The target is a HicB family antitoxin from Gammaproteobacteria, part of a type II toxin-antitoxin system. Its binding site runs from an acidic helical patch, across strands and an exposed loop, to a largely nonpolar helix face with an arginine just beyond it.

Target sequence: MQPYLIEMLWSAEDNAYLCIAPDLPGCSAVGDTPVEAVREMQDAMTAWLEACVAMGREQPQPIAQFRRVA

The starting design is a helical minibinder of 92 residues: SIVEEYKVLDKAIKGLLTLSESGLEVMIENFIKHLDQIIEYTGDPKLEKLREAAEKFEKSEKGSEEREEAKKELKKYLAEVIKEIEEFLKEN

Folding the sequences together gives this model.
Amino acid sequence: MQPYLIEMLWSAEDNAYLCIAPDLPGCSAVGDTPVEAVREMQDAMTAWLEACVAMGREQPQPIAQFRRVA
Amino acid sequence: SIVEEYKVLDKAIKGLLTLSESGLEVMIENFIKHLDQIIEYTGDPKLEKLREAAEKFEKSEKGSEEREEAKKELKKYLAEVIKEIEEFLKEN
């Protein structure tokens, strides 16, 4: 698996950690702790990329981590 | 195959249905991009309506009547679409 950026944040309203991958549209996860959220996110990324292969789509380039962000 | 794509969408929608308005705000842009990919492959008119509801939510102002209506509409279409996806997945 190519290294994709994972963004994690705390949602007080949801009482949970939320994960997204900016380079993988629709790939997300939720977990009660940071470790659980990352585990769920790894599973989500695996499933997302497997669907990509099944559809014959090329995997996205992992570009989000190289953007300069203030 | 399209079955694997709908499995990913099923999981994404289930996640959104559990989220607060704040959680939806975090996820909605990424979800819209996901829908655009699937609509391109399928042309599914129910996904197009869901995409429109998601965009209305994304563009609505927090605390407005427009936001409350958009949130209700989004959850309605999420529930309708997930039901059809799960029926499809049972058959395939």
């Amino acid at each position: 698996m190519q290294p994709y950026l994972i963004e994690m944040l705390w949602s007080a309203e949801d009482n949970a950690y939320l994960c997204i991958a900016p380079d993988l549209p629709g790939c997300s996860a939720v977990g009660d702790t940071p470790v659980e959220a990352v585990r769920e996110m790894q599973d989500a990324m695996t499933a997302w990329l497997e669907a990509c292969v099944a559809m014959g789509r090329e995997q996205p380039q992992p570009i989000a981590q190289f953007r300069r962000v203030a | 195959s399209i079955v694997e794509e709908y499995k990913v969408l099923d999981k994404a929608i289930k996640g959104l249905l559990t989220l607060s308005e704040s959680g939806l705000e975090v996820m909605i842009e990424n979800f819209i991009k996901h829908l655009d990919q699937i609509i391109e492959y399928t042309g599914d008119p129910k996904l197009e309506k869901l995409r429109e509801a998601a965009e209305k939510f994304e563009k609505s102002e927090k605390g407005s009547e427009e936001r409350e209506e958009a949130k209700k509409e989004l959850k309605k279409y999420l529930a309708e679409v997930i039901k059809e996806i799960e029926e499809f997945l049972k058959e395939n």

All structures and outcomes here are computed, not measured, and each change in binding reflects how a structure prediction model rates the variant's interface. Target residues are always labelled as such; all other residues and all mutations belong to the binder.

At the start, the binder's first helix lies against target W48, A51, A54 and M55, and E5 forms a salt bridge with target R57. S20 in the following loop, together with S22 and G23 in the second helix, hydrogen bonds to the acidic patch at target E13 and D14. The second helix then crosses the strands and the loop at target P25 and G26. Each variant is built on the current lead and compared with it.

## Variant 1: I2H, S20I

The pair I2H and S20I makes a far poorer predicted binder than the starting design. In the current lead, I2 rests against target M55, while S20 hydrogen bonds to target E13 and D14. Histidine makes the first position more polar, and isoleucine removes a hydroxyl suited to the acidic patch. Either could hurt, but the variant cannot be placed reliably on the target, so its new contacts are unknown.

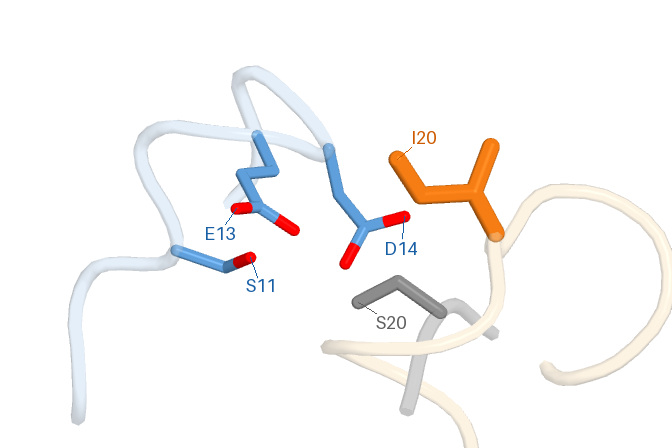
S20I is shown near target S11, E13 and D14, with the old side chain in gray, the new one in orange and target residues in blue. Each close-up shows one of several predicted models, with close polar atoms joined by dashes; the text follows the consensus of the predictions, so the two can differ.

## Variant 2: T18V, N30Q

With T18V and N30Q, the design underperforms badly in silico. T18, late in the first helix, only grazes target D14, and N30 in the second helix lies against target P25. No dependable binding pose emerges. Glutamine keeps the amide but adds a carbon, which may be awkward so close to the target loop.

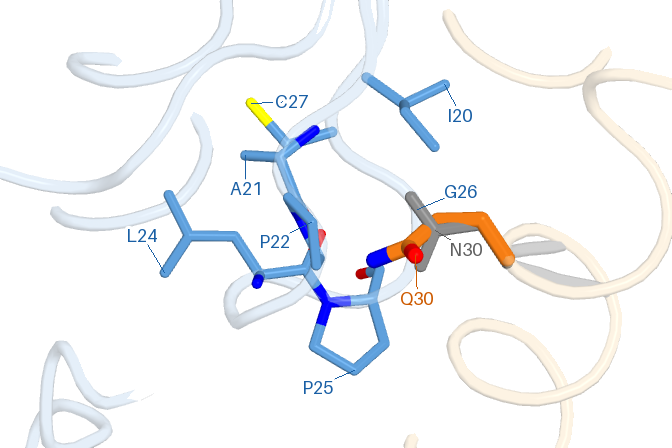
N30Q is shown beside target P25, G26 and C27, with the variant laid onto the current lead's pose.

## Variant 3: E5R, L19K, M27L, N30M

Combining E5R, L19K, M27L and N30M also gives a much poorer predicted binder. Its placement is uncertain, leaving only the old contacts as clues. E5R turns the partner of target R57 into a like charge, and L19K adds a charge near target L18 and V30. M27L and N30M reshape the surface that meets the strands and target P25. Repulsion is a plausible cause, but these effects cannot be separated.

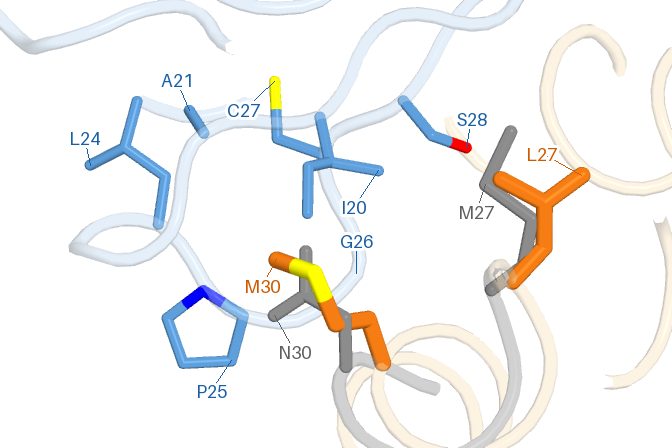
N30M and M27L are shown with target I20, P25, G26 and S28.

## Variant 4: K11R, T18S, S20T, E21H

The set K11R, T18S, S20T and E21H underperforms by a wide margin in silico. K11, T18 and E21 have only marginal contacts in the current lead, whereas S20 is closely engaged with target E13 and D14. Threonine keeps the hydroxyl, but its extra methyl group may disturb this loop. Without a trustworthy pose, that remains a guess.

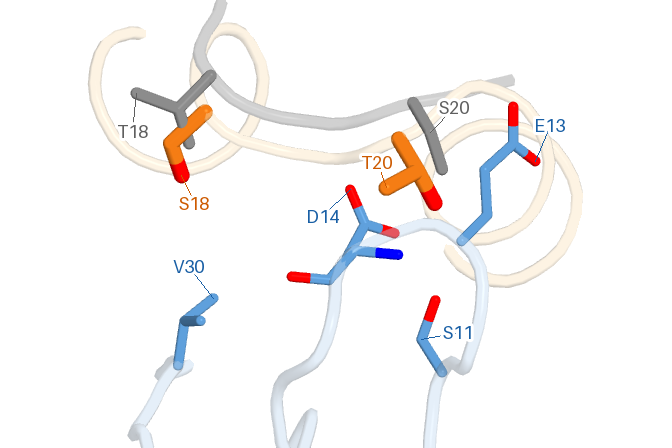
S20T and T18S are shown near target E13, D14 and V30, with the variant superimposed on the current lead's pose.

## Variant 5: E4P, K11R, S22E, M27L

Together, E4P, K11R, S22E and M27L outperform the starting design in silico, and all four carry forward into the current lead. Where S22 engaged only target E13, the longer E22 also hydrogen bonds to target S11 and reaches the backbone of target A12 and E13. A carboxylate suits the exposed backbone NH groups at the start of a helix, which may offset the nearby negative charge of target E13.

R11 turns a marginal contact into a salt bridge with target E40, bonds to that residue's backbone and lies against target A44. P4 keeps the contacts with target A51 and A54, and L19 now meets target D14. L27 retains target S28 but gives up target L18 and I20. The new polar contacts are a plausible source of the gain, though no mutation is isolated.

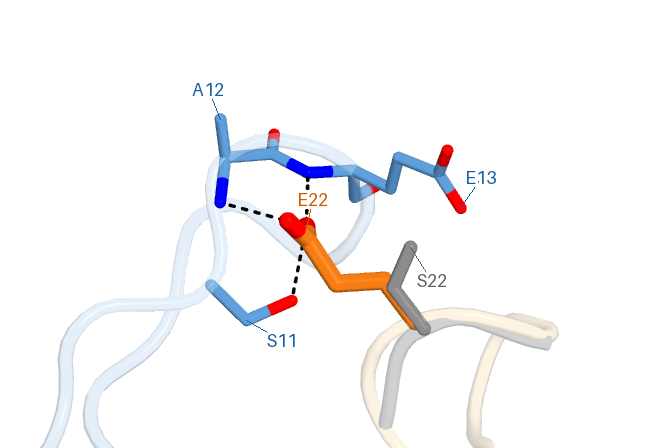
S22E is shown with target S11, A12 and E13.

## Variant 6: V8W, E22H, Q37Y, Y41E

A far poorer predicted binder results from V8W, E22H, Q37Y and Y41E. The model finds no convincing arrangement for the pair of proteins. In the current lead, V8 fits against target A47 and W48, where tryptophan may be too large. E22H removes the hydrogen bonding carboxylate, Q37Y replaces an amide bonded to target R57, and Y41E puts a charge where a ring covered target M55.

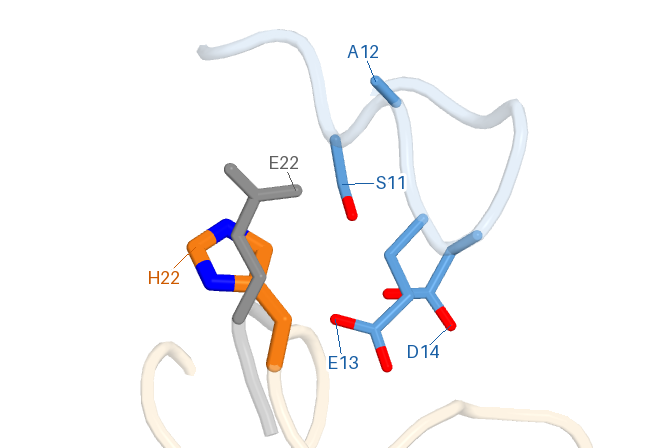
E22H is shown beside target S11, A12, E13 and D14.

## Variant 7: S20N, E22T, G23M, K33M

The variant carrying S20N, E22T, G23M and K33M strongly underperforms in silico. Three of these positions supply the hydrogen bonds to the stretch from target S11 to D14, while K33 touches target P25. Changing so much of a compact polar network probably spoils its geometry, although the new pose is too uncertain to show how.

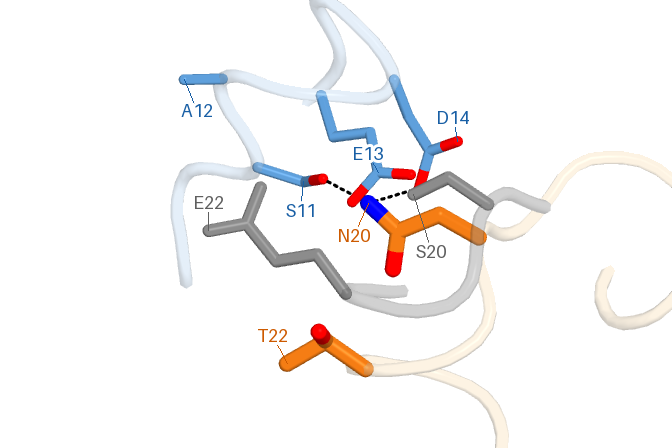
S20N and E22T are shown with target S11, A12, E13 and D14.

## Variant 8: E5V, L19Y, L27R, Y41R

Predicted binding is much poorer with E5V, L19Y, L27R and Y41R. Valine cannot keep the salt bridge to target R57, and Y41R brings a positive charge toward that same arginine. Larger side chains also replace the leucines touching target D14 and S28. Both charge and crowding could contribute, but there is no reliable complex to inspect.

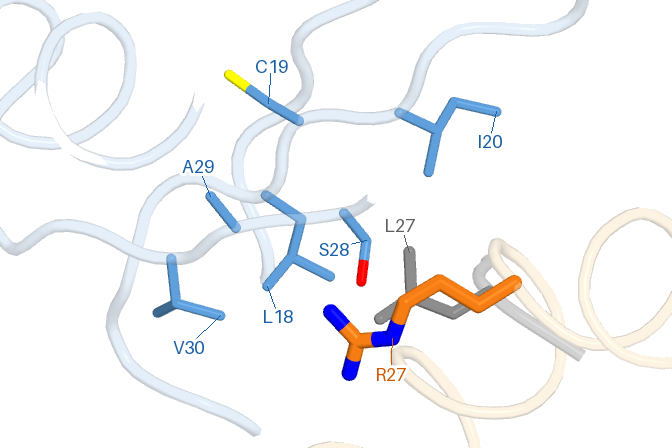
L27R is shown near target L18, I20, S28 and V30.

## Variant 9: N30S, Q37M

N30S and Q37M yield a better predicted binder, and both join the current lead. S30 gives up the asparagine's contact with target P25, keeps a hydrogen bond to the backbone of target G26 and adds a backbone-to-backbone bond there. The smaller residue may let the helix sit closer to the loop. M37 still touches target P25 and trades a hydrogen bond to target R57 for contact with target W48, a natural partner for a flexible nonpolar side chain. Either mutation, or both, could account for the gain.

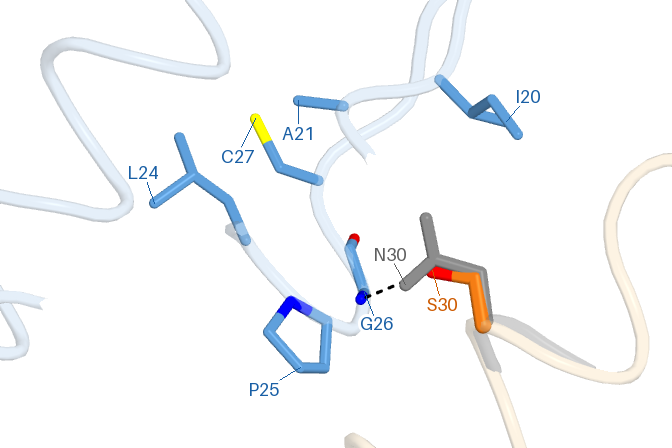
N30S is shown beside target L24, P25, G26 and C27.

## Variant 10: E22D, K33L

Introducing E22D and K33L makes the design underperform sharply in silico. D22 stays close to the negative charge of target E13 but loses the hydrogen bonds to target S11, A12 and E13. L33 touches target P25 just as lysine did. Elsewhere, the E5 salt bridge disappears and the M37 backbone bonds to target R57. Aspartate, one carbon shorter than glutamate, seems to retain the repulsion without reaching the partners that compensate for it.

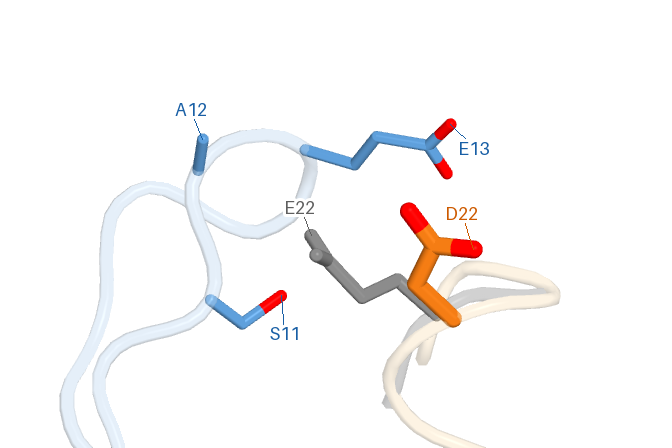
E22D is shown with target S11, A12 and E13.

## Variant 11: H34F, M37R

H34F with M37R is a far poorer predicted binder. F34 keeps the contacts with target P25 and G26 and adds target W48. R37 loses target P25 and sits near the like charge of target R57, which now pairs with binder E40 instead of E5. S1 and I2 also let go of target A54 and M55, suggesting that changes in the second helix can unseat the tip of the first.

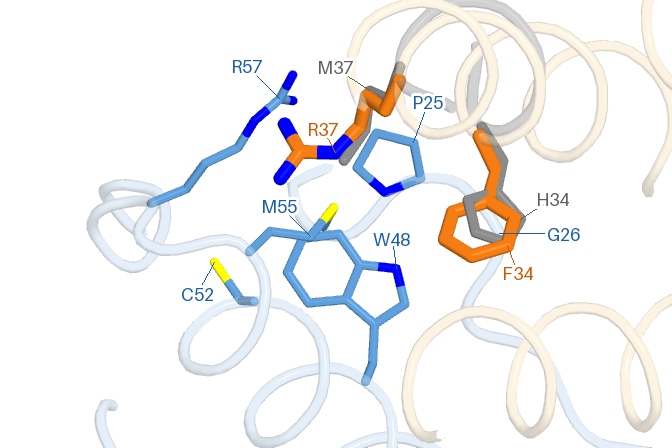
M37R and H34F are shown among target P25, G26, W48 and R57.

## Variant 12: L19I, V26Y, H34I, Y41L

In silico, the combination of L19I, V26Y, H34I and Y41L underperforms heavily. Position 19 shifts from target D14 to target L18, while position 26 leaves target L18 for target L9 and I20. L41 still meets target M55, but I34 scarcely reaches the loop that histidine covered. The S1 and I2 contacts and the E5 salt bridge are lost again. These largely nonpolar replacements appear to fit the surface less well.

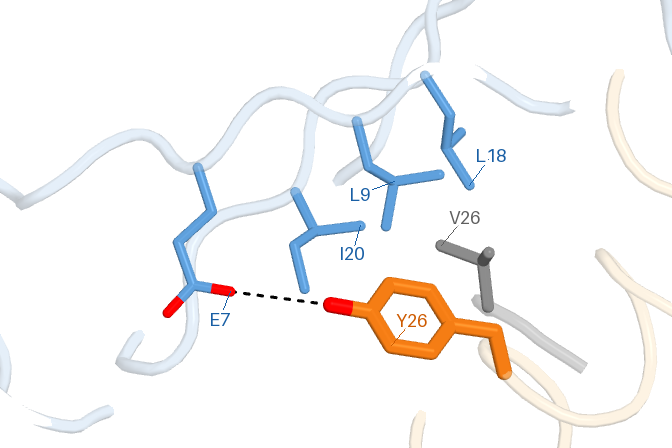
V26Y is shown with target E7, L9, L18 and I20.

## Variant 13: A12E, E68K

The design with A12E and E68K outperforms the current lead in silico and takes its place. A12 in the first helix hardly reached target G26, whereas the longer glutamate lies against it. Position 68, in the fourth helix, has no persistent target contact before or after. The added loop contact is the more direct explanation, but an indirect effect of K68 cannot be excluded.

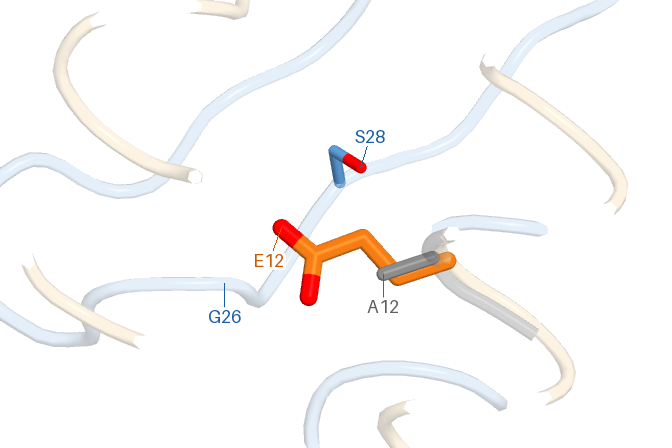
A12E is shown near target G26 and S28.

## Variant 14: E21R, G23K

E21R and G23K give a poorer predicted binder. R21 remains at the fringe of target E13. K23 forms a salt bridge with target D14 and touches target S11 and L18, but glycine's backbone hydrogen bond to target D14 is gone. L19 loses its contact too, and L27 moves from target S28 to target L18. A complementary charge apparently does not make up for the close backbone approach that glycine allows.

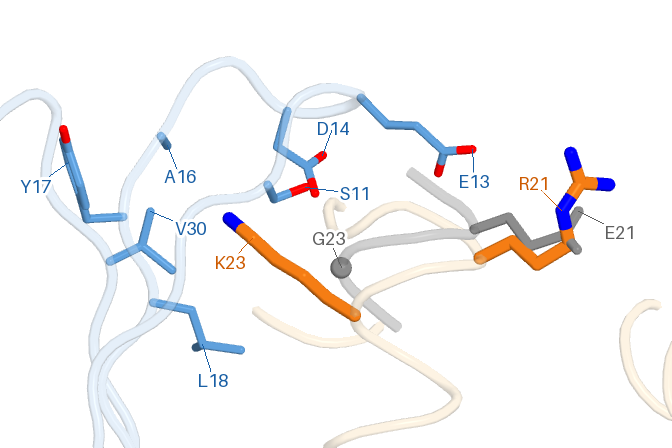
G23K and E21R are shown with target S11, E13, D14 and L18.

## Variant 15: R11K, K33E

With R11K and K33E, predicted binding is essentially unchanged, and the current lead stays. K11 loses arginine's salt bridge to target E40, its bonds to the target backbone and its contact with target A44. E33 still touches target P25, and Y41 gains a hydrogen bond to the backbone of target M55. Unless the changes offset each other, R11 matters less than its contacts suggest.

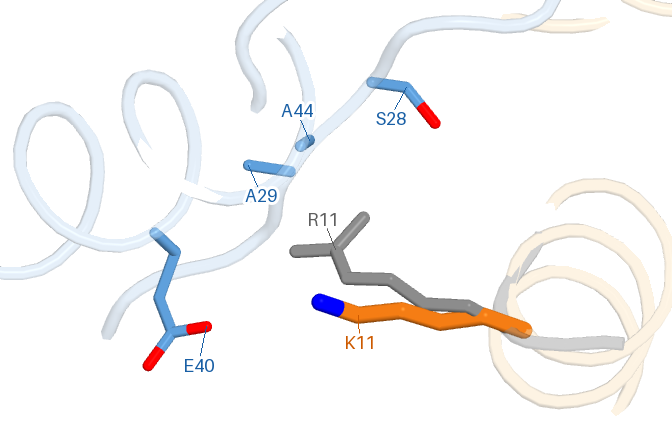
R11K is shown near target S28, A29, E40 and A44.

## Variant 16: S20T, H34L

The pairing of S20T and H34L underperforms in silico. T20 preserves serine's hydrogen bonds to target E13 and D14, while L34 keeps target G26 but loses target P25. Along the first helix, E12 gains bonds to target S28, but the S1 hydrogen bond and E5 salt bridge vanish. The contacts point more toward H34L, although S20T has appeared in an unfavorable variant before.

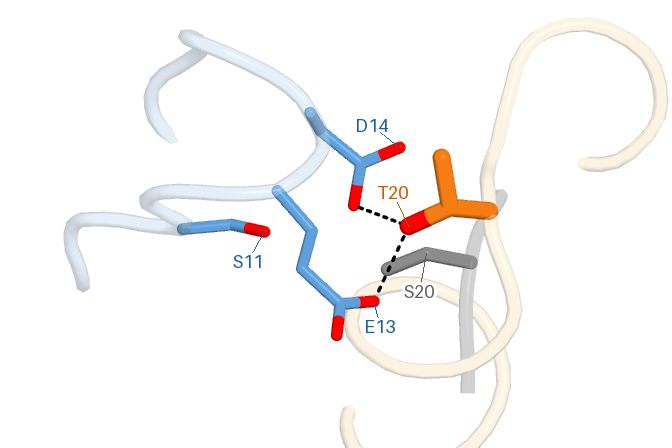
S20T is shown beside target S11, E13 and D14.

## Variant 17: S30H, H34D

S30H and H34D produce a much poorer predicted binder. H30 keeps the bonds to target G26 and adds contacts with target I20, P22 and P25. D34 stays on the loop and hydrogen bonds to target W48. These local contacts do not explain the result. The cost may lie in partly burying a carboxylate, or in the renewed loss of the S1 hydrogen bond and E5 salt bridge.

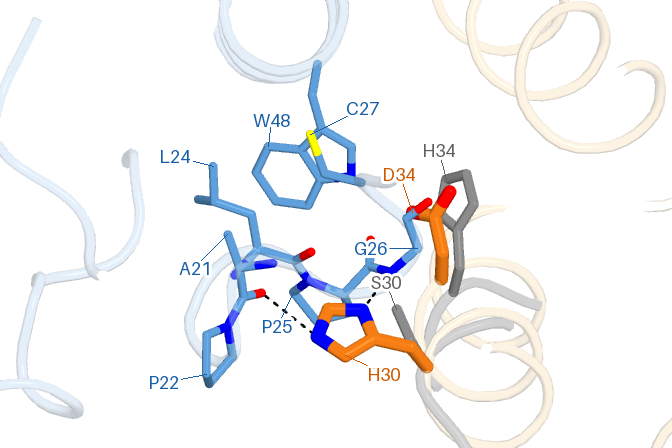
S30H and H34D are shown with target P22, P25, G26 and W48.

## Variant 18: E21R, H34Q

Carrying E21R and H34Q, the design greatly underperforms in silico. R21 turns a marginal contact into a salt bridge with target E13, and Q34 bonds to the backbone of target G26 but leaves target P25. V8 loses target W48, and the S1 hydrogen bond and E5 salt bridge break once more. The new polar contacts seem insufficient to repay a less well seated first helix.

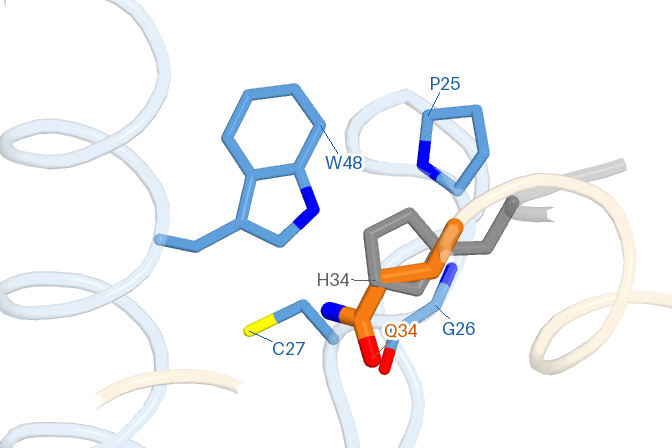
H34Q is shown near target P25, G26, C27 and W48.

## The resulting design

The best design is variant 13, a far better predicted binder than the start. It carries E4P, K11R, A12E, S22E, M27L, N30S, Q37M and E68K.

Final sequence: SIVPEYKVLDREIKGLLTLSEEGLEVLIESFIKHLDMIIEYTGDPKLEKLREAAEKFEKSEKGSEERKEAKKELKKYLAEVIKEIEEFLKEN

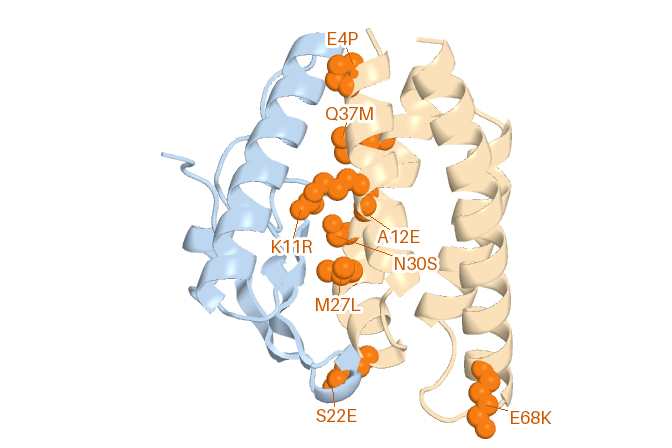
The whole final complex is shown with the target in pale blue, the binder in pale orange and the side chains that differ from the start as orange spheres.

## What this target wants

Because every variant combines mutations, preferences at single positions are inferences. At the acidic patch, the predictions favor well placed hydrogen bonds over simple charge matching: serine at 20, a glutamate at 22 long enough to reach target S11 and the adjoining backbone, and glycine at 23. Variants that shorten E22 or give position 23 a large side chain fare worse.

At target P25 and G26, they favor a small serine at 30 and histidine at 34, with E12 approaching from the first helix. Every variant replacing H34, whether with an aromatic, aliphatic, polar or acidic residue, underperforms in silico and loses contacts at the tip of the first helix. Positions 11 and 33 appear more tolerant.

Along the target's helix face, the predictions favor nonpolar contacts from I2, P4, V8, M37 and Y41, with an acidic residue at 5 to pair with target R57. They argue against positive charge near that arginine, bulk at position 30, and new local contacts that come at the expense of the first helix's fit.